Client: The site on glucosamine 6-phosphate N-acetyltransferase from Aureobasidium pullulans offers a strand with backbone groups to satisfy, greasy helical side chains beside it, and charged loops at either end. How does an 85-residue minibinder cover all three?

The target sequence is: MKTKGKEWYHCIVIDDGEKIIGAATMIVDRKFIQNFTTIAHVEEVCISSSHQKQGLGLLLINALNALAMESLGVDKLILNCSEDNVGFYEKCGYERAGVQMRVERKKKK

The starting binder is: NPDDDPNAPALIEKSKDEDGKPTIIAIPIPDPKSQDLENNPKFEFTVEEDGELVGRQIGGVKMSKRAQRRFFRRMRRVIRKLLRQ

This is the structural model for those sequences.
Amino acid sequence: MKTKGKEWYHCIVIDDGEKIIGAATMIVDRKFIQNFTTIAHVEEVCISSSHQKQGLGLLLINALNALAMESLGVDKLILNCSEDNVGFYEKCGYERAGVQMRVERKKKK
Amino acid sequence: NPDDDPNAPALIEKSKDEDGKPTIIAIPIPDPKSQDLENNPKFEFTVEEDGELVGRQIGGVKMSKRAQRRFFRRMRRVIRKLLRQ
């Protein structure tokens, strides 16, 4: 068993020469339960609306996946997305896996 | 030459080396429809003790010196912004 390093937050961006037009982050979560599976949670994926449909999203996520699995020893990447984006992530090699559940703290006056 | 375009969109990965020091990988993407980046020029930037960003090419097709100077100037500007976050 190898301990993972302290790098749990990673970010990939796309710069067009003037500004950041795409970004994705992931949080690497080393499990201490059985199997010792390393999971990366992909978050904050965005591509500027003026640059969508140019293949940049696919490039961004493919680069993130390679960083995770080839460099960081991540066994599995997981994310949540809208129904409209399922097809995009399937092109990136993801598959449907489950349903997100949440509860939020209610604000009091 | 498309591989020599210092103004192409650039993919920038912020990471750390084995000692925990920041390292940044930058890859120009002259053709965003091409999903195979193996042959694209690949650069590593590191922060020196005096705060200077030092870049070197670590892979891909060699970028000409003229294009590299332009690309490094641009990347230093972008990377400094990213490191402040």

Consultant: Its first strand pairs with the target's Cys11, Val13 and Asp15, its second strand and a loop lean on the target's Leu59, and its helix reaches over to Asp15. Every structure and binding effect here is inferred by computation, not observed. Each variant mutates the template, the best binder so far, and is compared with it.

Client: Binder Pro9 grazes the target's Ile14, Asp15 and Asp16, while Ile12 pairs with and presses against its Val13. Can I order Pro9 to Lys with Ile12 to Thr without losing binding?

Consultant: No, predicted binding drops sharply, and no reliable pose emerges. Thr puts a hydroxyl against a greasy partner and Lys adds charge near Ile14, so either could be responsible.

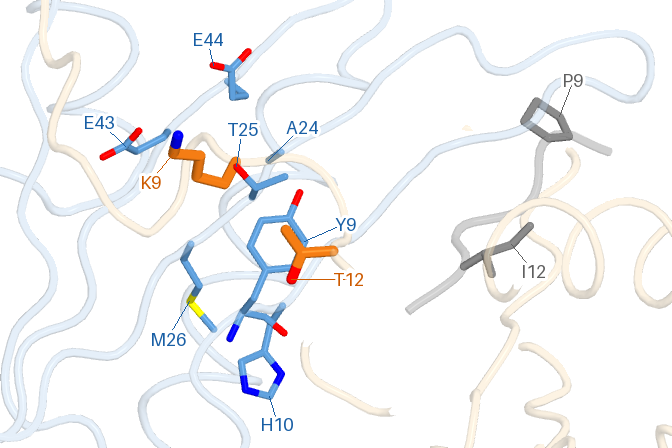
Binder Ile12 to Thr and Pro9 to Lys, with old side chains gray, new ones orange and target residues, including Tyr9, His10 and Met26, blue. Each close-up shows one of several predicted models, with close polar atoms joined by dashes; only those that persist from model to model count as bonds in the text.

Client: Gln35 hydrogen-bonds to the target's Gly55, Leu59 and Asn62, and Arg74 grips its Asp15 through a salt bridge and a backbone hydrogen bond. With Gln35 to His and Arg74 to Lys, is the complex more or less stable?

Consultant: Much less stable, as modelled. His35 only brushes Asn62, and Lys74 keeps just a contact with Gly17. Positive charge alone may not replace arginine's reach and forked hydrogen-bonding tip, though His35 could contribute.

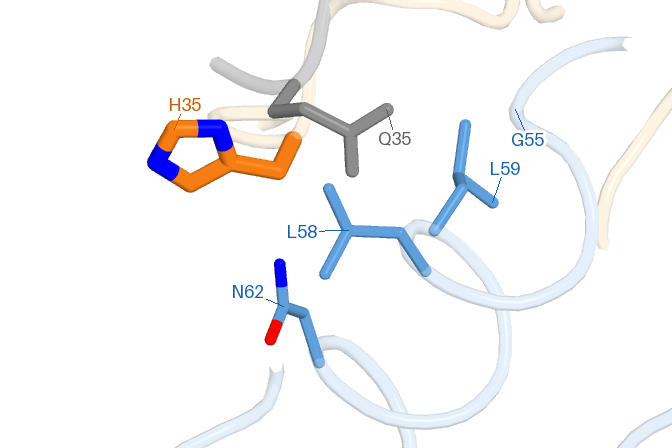
Gln35 to His beside target Gly55, Leu58, Leu59 and Asn62.

Client: Lys16 rests on target Glu7, and Gln35 has those hydrogen bonds. Say whether Lys16 to Ile with Gln35 to Leu raises binding.

Consultant: It does in the prediction, and this becomes the template. The pose shifts: Ile16 touches target Lys6 and pairs backbones with Glu7, while Leu35 lies against Asn62 and Ala63. Strand-favoring Ile may extend the pairing and Leu may suit the helix surface, but neither is tested alone.

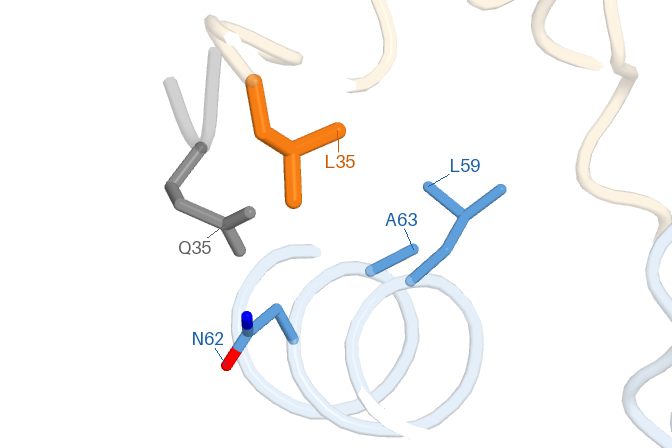
Gln35 to Leu near target Leu59, Asn62 and Ala63.

Client: Asp17 skims the target's Gly5 and Glu7, and Gln85 has no lasting partner. How does Asp17 to Phe with Gln85 to Ile change binding?

Consultant: It is predicted to erode binding. The binder sits differently, and neither new residue holds a contact. Both may simply add exposed greasy surface.

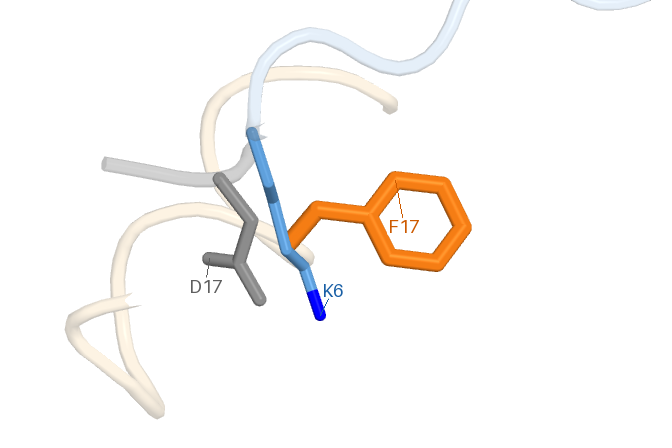
Asp17 to Phe with target Lys6.

Client: Ala10 pairs with target Asp15, Arg74 bridges to it, and Leu82 covers target Val13 and Ile20. Would you expect Ala10 to Glu, Arg74 to Gln and Leu82 to Val to help engagement?

Consultant: No, I expect them to hinder it. In a different pose, Glu10 has no partner, Gln74 hydrogen-bonds to the backbone of target Glu18 and Ile20, and Val82 moves to Tyr9 and Thr25. Adding an acid beside Asp15 while removing its counter-charge plausibly dislodges the binder.

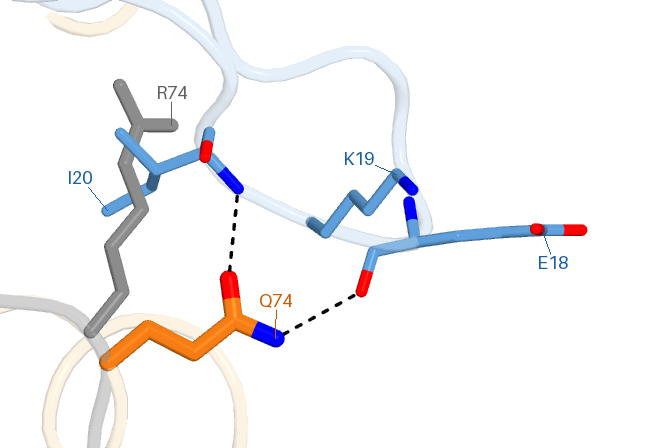
Arg74 to Gln near target Glu18, Lys19 and Ile20.

Client: Ala10 has that backbone bond, and Glu38 hardly reaches target Glu70. So if I introduce Ala10 to Ile and Glu38 to Asp, does binding go down?

Consultant: Yes, steeply in the model. Ile10 still pairs with Asp15 and Asp38 touches nothing, but binder Arg74 leaves target Gly17 and Val78 leaves Ile20. Perhaps the larger residue crowds the binder's helix.

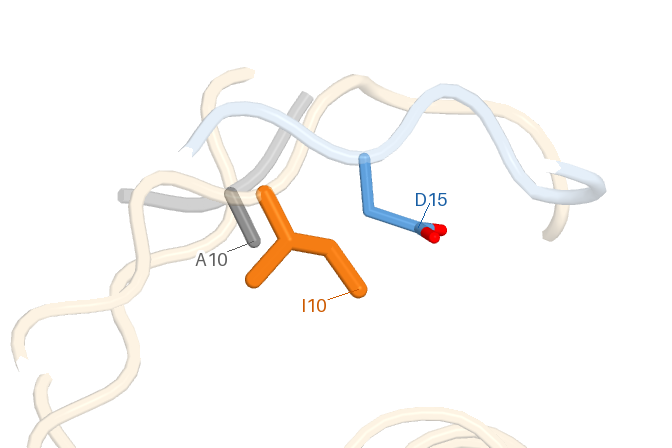
Ala10 to Ile beside target Asp15.

Client: Lys14 pairs backbones with target Cys11, and Glu18 sits near the like-charged target Glu7. Can I safely order Lys14 to Glu with Glu18 to Ile?

Consultant: No, binding likely drops. The computed pose changes and neither residue keeps a contact. Losing the Cys11 pairing probably outweighs any relief of repulsion.

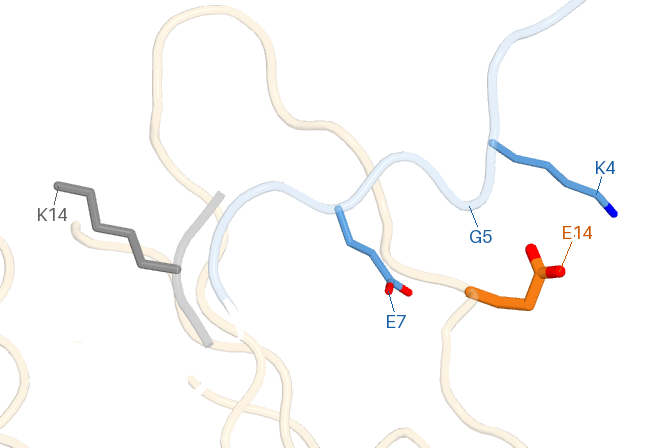
Lys14 to Glu with target Lys4, Gly5 and Glu7.

Client: Ile16 holds target Lys6 and Glu7, with Asp17 and Glu18 also near Glu7. Do Ile16 to Val, Asp17 to Glu and Glu18 to Ile make the complex more or less stable?

Consultant: Far less stable by prediction, with no dependable placement. Even these mostly modest changes may disturb the strand's end, but I cannot single one out.

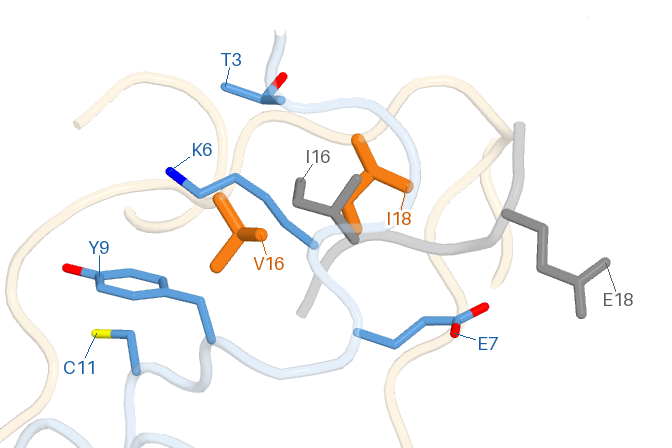
Ile16 to Val and Glu18 to Ile near target Lys6, Glu7 and Tyr9.

Client: Asn7 lightly touches target Asp16 and Gly17, and Ala8 its Asp15. Say whether Asn7 to Tyr with Ala8 to Leu raises binding.

Consultant: It doesn't; predicted binding falls heavily, and the binder finds no settled position. Bulky, water-avoiding side chains seem ill matched to this acidic turn.

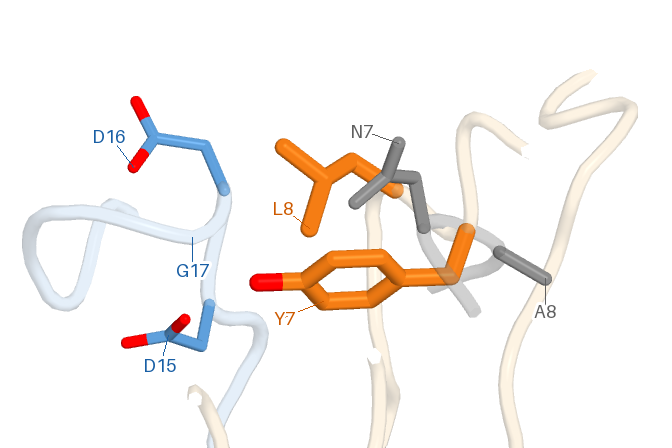
Asn7 to Tyr and Ala8 to Leu by target Asp15, Asp16 and Gly17.

Client: Ala8 grazes target Asp15, and Arg74 is salt-bridged to it. Briefly, what do Ala8 to Ile and Arg74 to Ser do?

Consultant: They severely erode modelled binding. Ile8 just reaches Gly17, Ser74 reaches nothing, and binder Pro9 and Pro32 come off target Leu59. The missing salt bridge is a likely cause, although bulk at position 8 is also suspect.

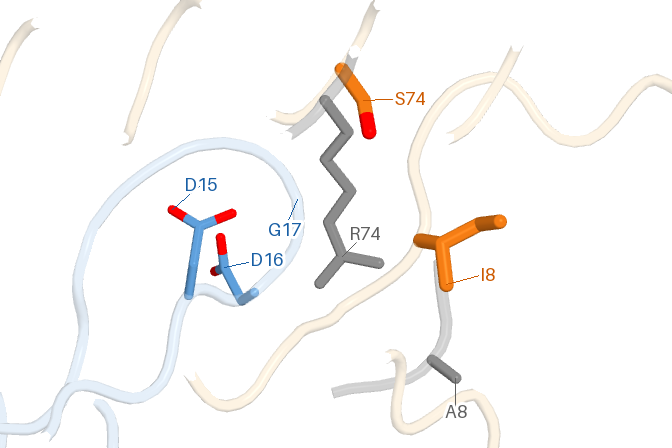
Arg74 to Ser and Ala8 to Ile with target Asp15, Asp16 and Gly17.

Client: Ile16 lies along target Lys6 and Glu7, Leu82 covers its Val13 and Ile20, and Gln85 is free. Should Ile16 to Arg, Leu82 to Ala and Gln85 to Asn help engagement?

Consultant: No, they are expected to hinder it greatly, leaving no credible pose. Arg would bring positive charge near Lys6, and Ala would probably uncover the nonpolar patch.

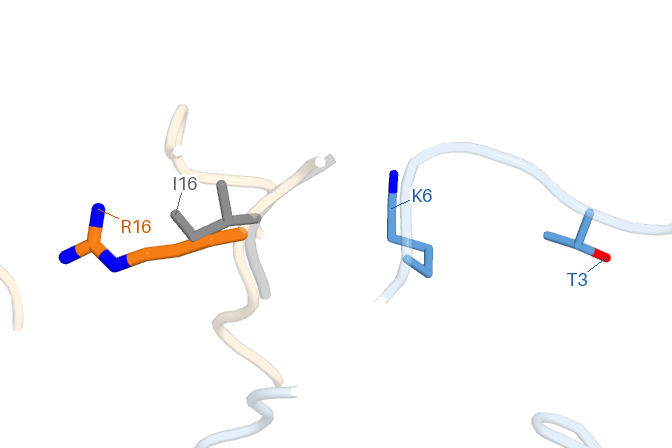
Ile16 to Arg near target Thr3 and Lys6.

Client: Ala8 is at the fringe of target Asp15, and Lys14 pairs with Cys11. If I introduce Ala8 to His and Lys14 to His, does binding go down?

Consultant: Yes, it is predicted to drop. Yet His14 keeps the pairing, His8 brushes the acidic turn, and binder Ser15 gains hydrogen bonds to target Lys6 and Tyr9. The contacts don't explain this loss.

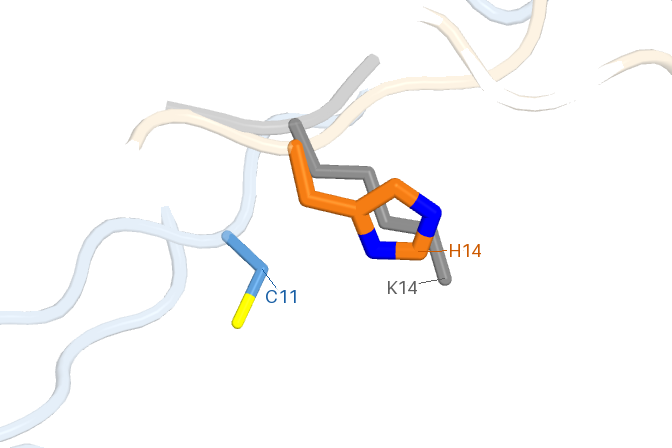
Lys14 to His beside target Cys11.

Client: Ile12 sits on target Val13, and Leu37 on target Ala66 and Leu67. Can I order Ile12 to Leu with Leu37 to Pro without worry?

Consultant: No, computed binding drops a long way. Leu12 keeps its contacts, but Pro37 has none, and binder Pro9, Pro32 and Leu35 lose contacts with the target helix. Proline may reshape the loop, though Leu also favors strands less than Ile.

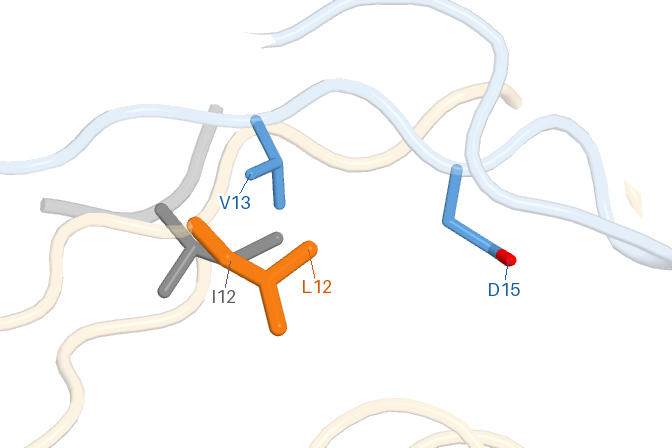
Ile12 to Leu with target Val13 and Asp15.

Client: Pro9 now leans on target Leu59, while Phe72 has no steady target contact. With Pro9 to Leu and Phe72 to Asn, is the complex more or less stable?

Consultant: More stable in the prediction, so both mutations enter the template. Leu9 nestles against target Ile14 and Asp16, and Asn72 stays off the interface. Leu plausibly fits that spot and frees the strand from proline's constraint, but Asn72 may share the credit.

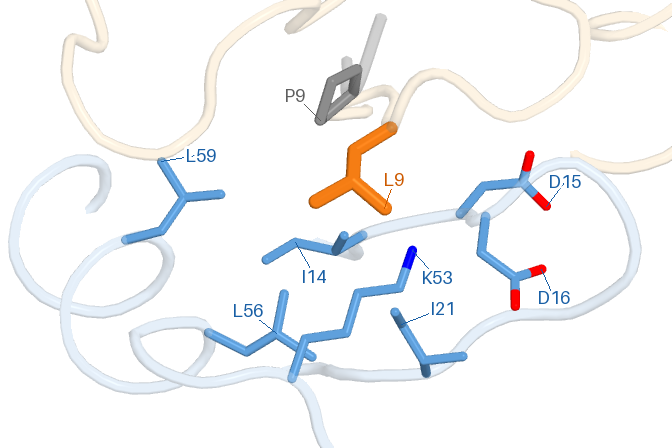
Pro9 to Leu among target Ile14, Asp16, Leu56 and Leu59.

Client: Glu13 hydrogen-bonds to target His10 and touches Ile12 and Leu67, while Val78 rests on its Asp15 and Ile20. Does Glu13 to Pro with Val78 to Leu raise binding?

Consultant: It doesn't; expected binding is far lower, with no trustworthy pose. Proline lacks a backbone NH and probably distorts the middle of the pairing strand. Leu78's part is unknown.

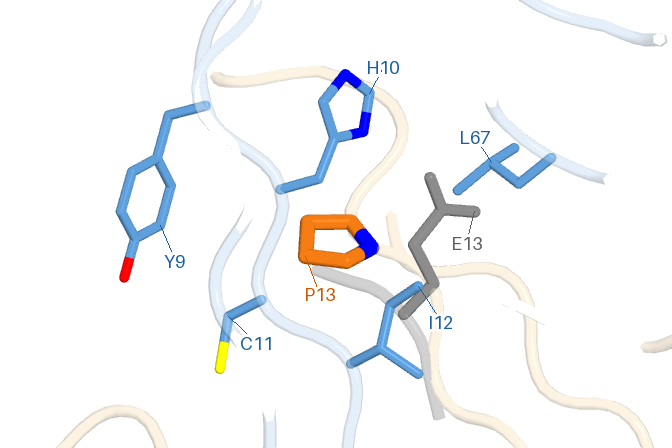
Glu13 to Pro near target His10, Ile12 and Leu67.

Client: Leu11 touches target Ile12 and Ala63, Ile16 now pairs with its Trp8 and Tyr9, and Leu37 skims Ala63 and Ala66. Explain how Leu11 to Val, Ile16 to Val and Leu37 to Lys change binding.

Consultant: They erode it badly in the model. The binder relocates, with Val11 on target Ile12 and Leu67, Lys37 on Leu67, and Val16 detached. The shorter side chains may hold the strand in place less well.

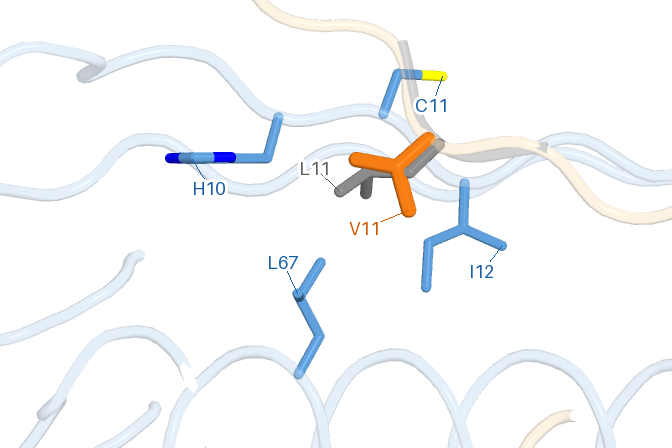
Leu11 to Val with target His10, Cys11, Ile12 and Leu67.

Client: Ile12 pairs with target Val13, Glu13 contacts its His10, Ile12 and Leu67, and Lys14 pairs with Cys11. Would you expect Ile12 to Val, Glu13 to Gln and Lys14 to Leu to help?

Consultant: Yes, they are predicted to help, and all three join the template. Both backbone pairings persist. Gln13 gives up the His10 hydrogen bond but stays on Ile12 and Leu67, and binder Thr23 gains a bond to target Glu7. An uncharged stretch may suit this largely nonpolar strand, though no mutation is isolated.

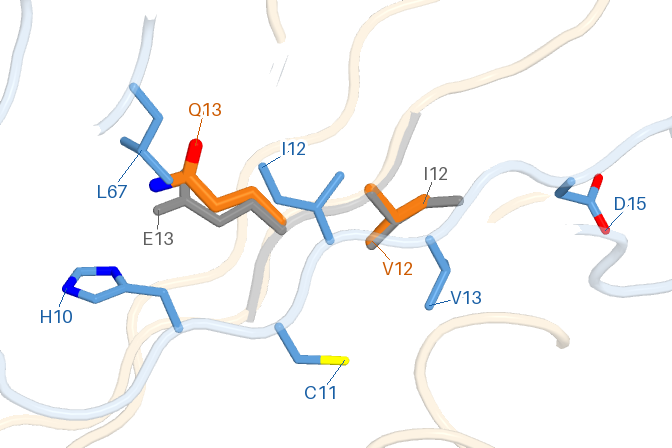
Glu13 to Gln and Ile12 to Val along target His10, Ile12, Val13 and Leu67.

Client: Leu9 touches target Ile14 and Asp16, Leu11 its Ile12, and Glu18 now pairs with its Lys6. If I introduce Leu9 to Phe, Leu11 to His and Glu18 to Lys, does binding go down?

Consultant: Yes, the predicted drop is large. Phe9 meets Ile14 and Leu59, His11 meets His10 and Leu67, and Lys18 lets go. The strand slips by two residues, so binder Ala10 pairs with Val13 instead of Asp15. The bulkier rings, or repulsion from Lys6, may spoil the original alignment.

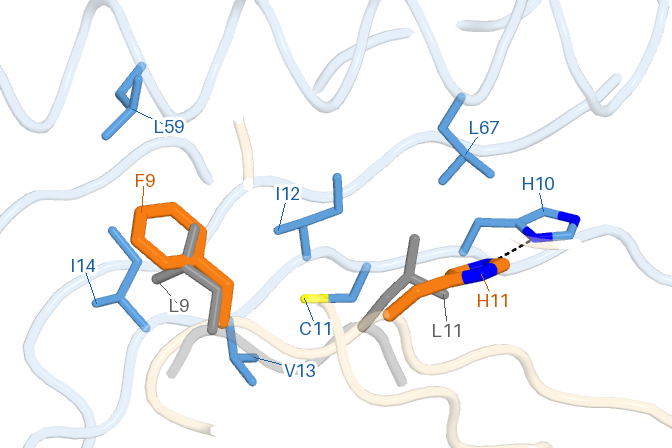
Leu9 to Phe and Leu11 to His near target His10, Ile14, Leu59 and Leu67.

Client: Which design is best overall?

Consultant: The template carrying Pro9 to Leu, Ile12 to Val, Glu13 to Gln, Lys14 to Leu, Lys16 to Ile, Gln35 to Leu and Phe72 to Asn. Its predicted binding is far better than the start's, and its interface is modelled with confidence.

Its sequence is: NPDDDPNALALVQLSIDEDGKPTIIAIPIPDPKSLDLENNPKFEFTVEEDGELVGRQIGGVKMSKRAQRRFNRRMRRVIRKLLRQ

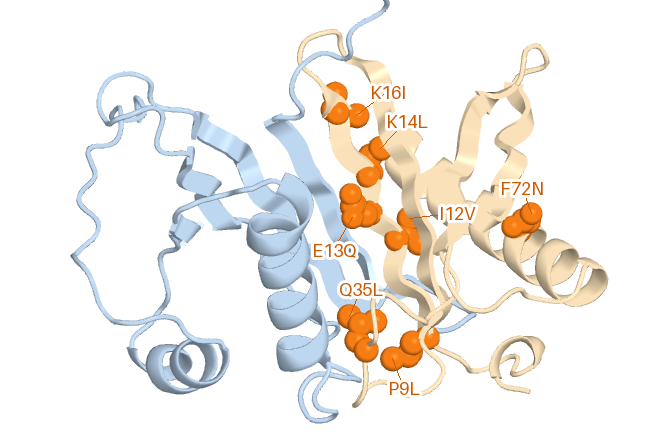
The whole final complex, target pale blue and binder pale orange, with side chains that differ from the start as orange spheres.

Client: So what does this target want?

Consultant: The predictions favor a long, correctly aligned strand: binder Ala10 pairs with target Asp15, Val12 with Val13, Leu14 with Cys11, Ile16 with Trp8 and Tyr9, and Glu18 with Lys6. They favor a small residue at position 10, branched nonpolar ones at 12 and 16, leucines at 9, 11 and 14, and neutral Gln at 13. Binder Ile29 and Leu35 cover target Leu59, while the helix supplies Arg74 for Asp15, Val78 for Ile20 and Leu82 for Val13.

Since mutations always come in groups, these preferences are inferences. The predictions argue against replacing Arg74, enlarging Ala8 or Ala10, shortening Ile16, putting proline at 13 or 37, and swapping the acids at 17 and 18 for greasy side chains.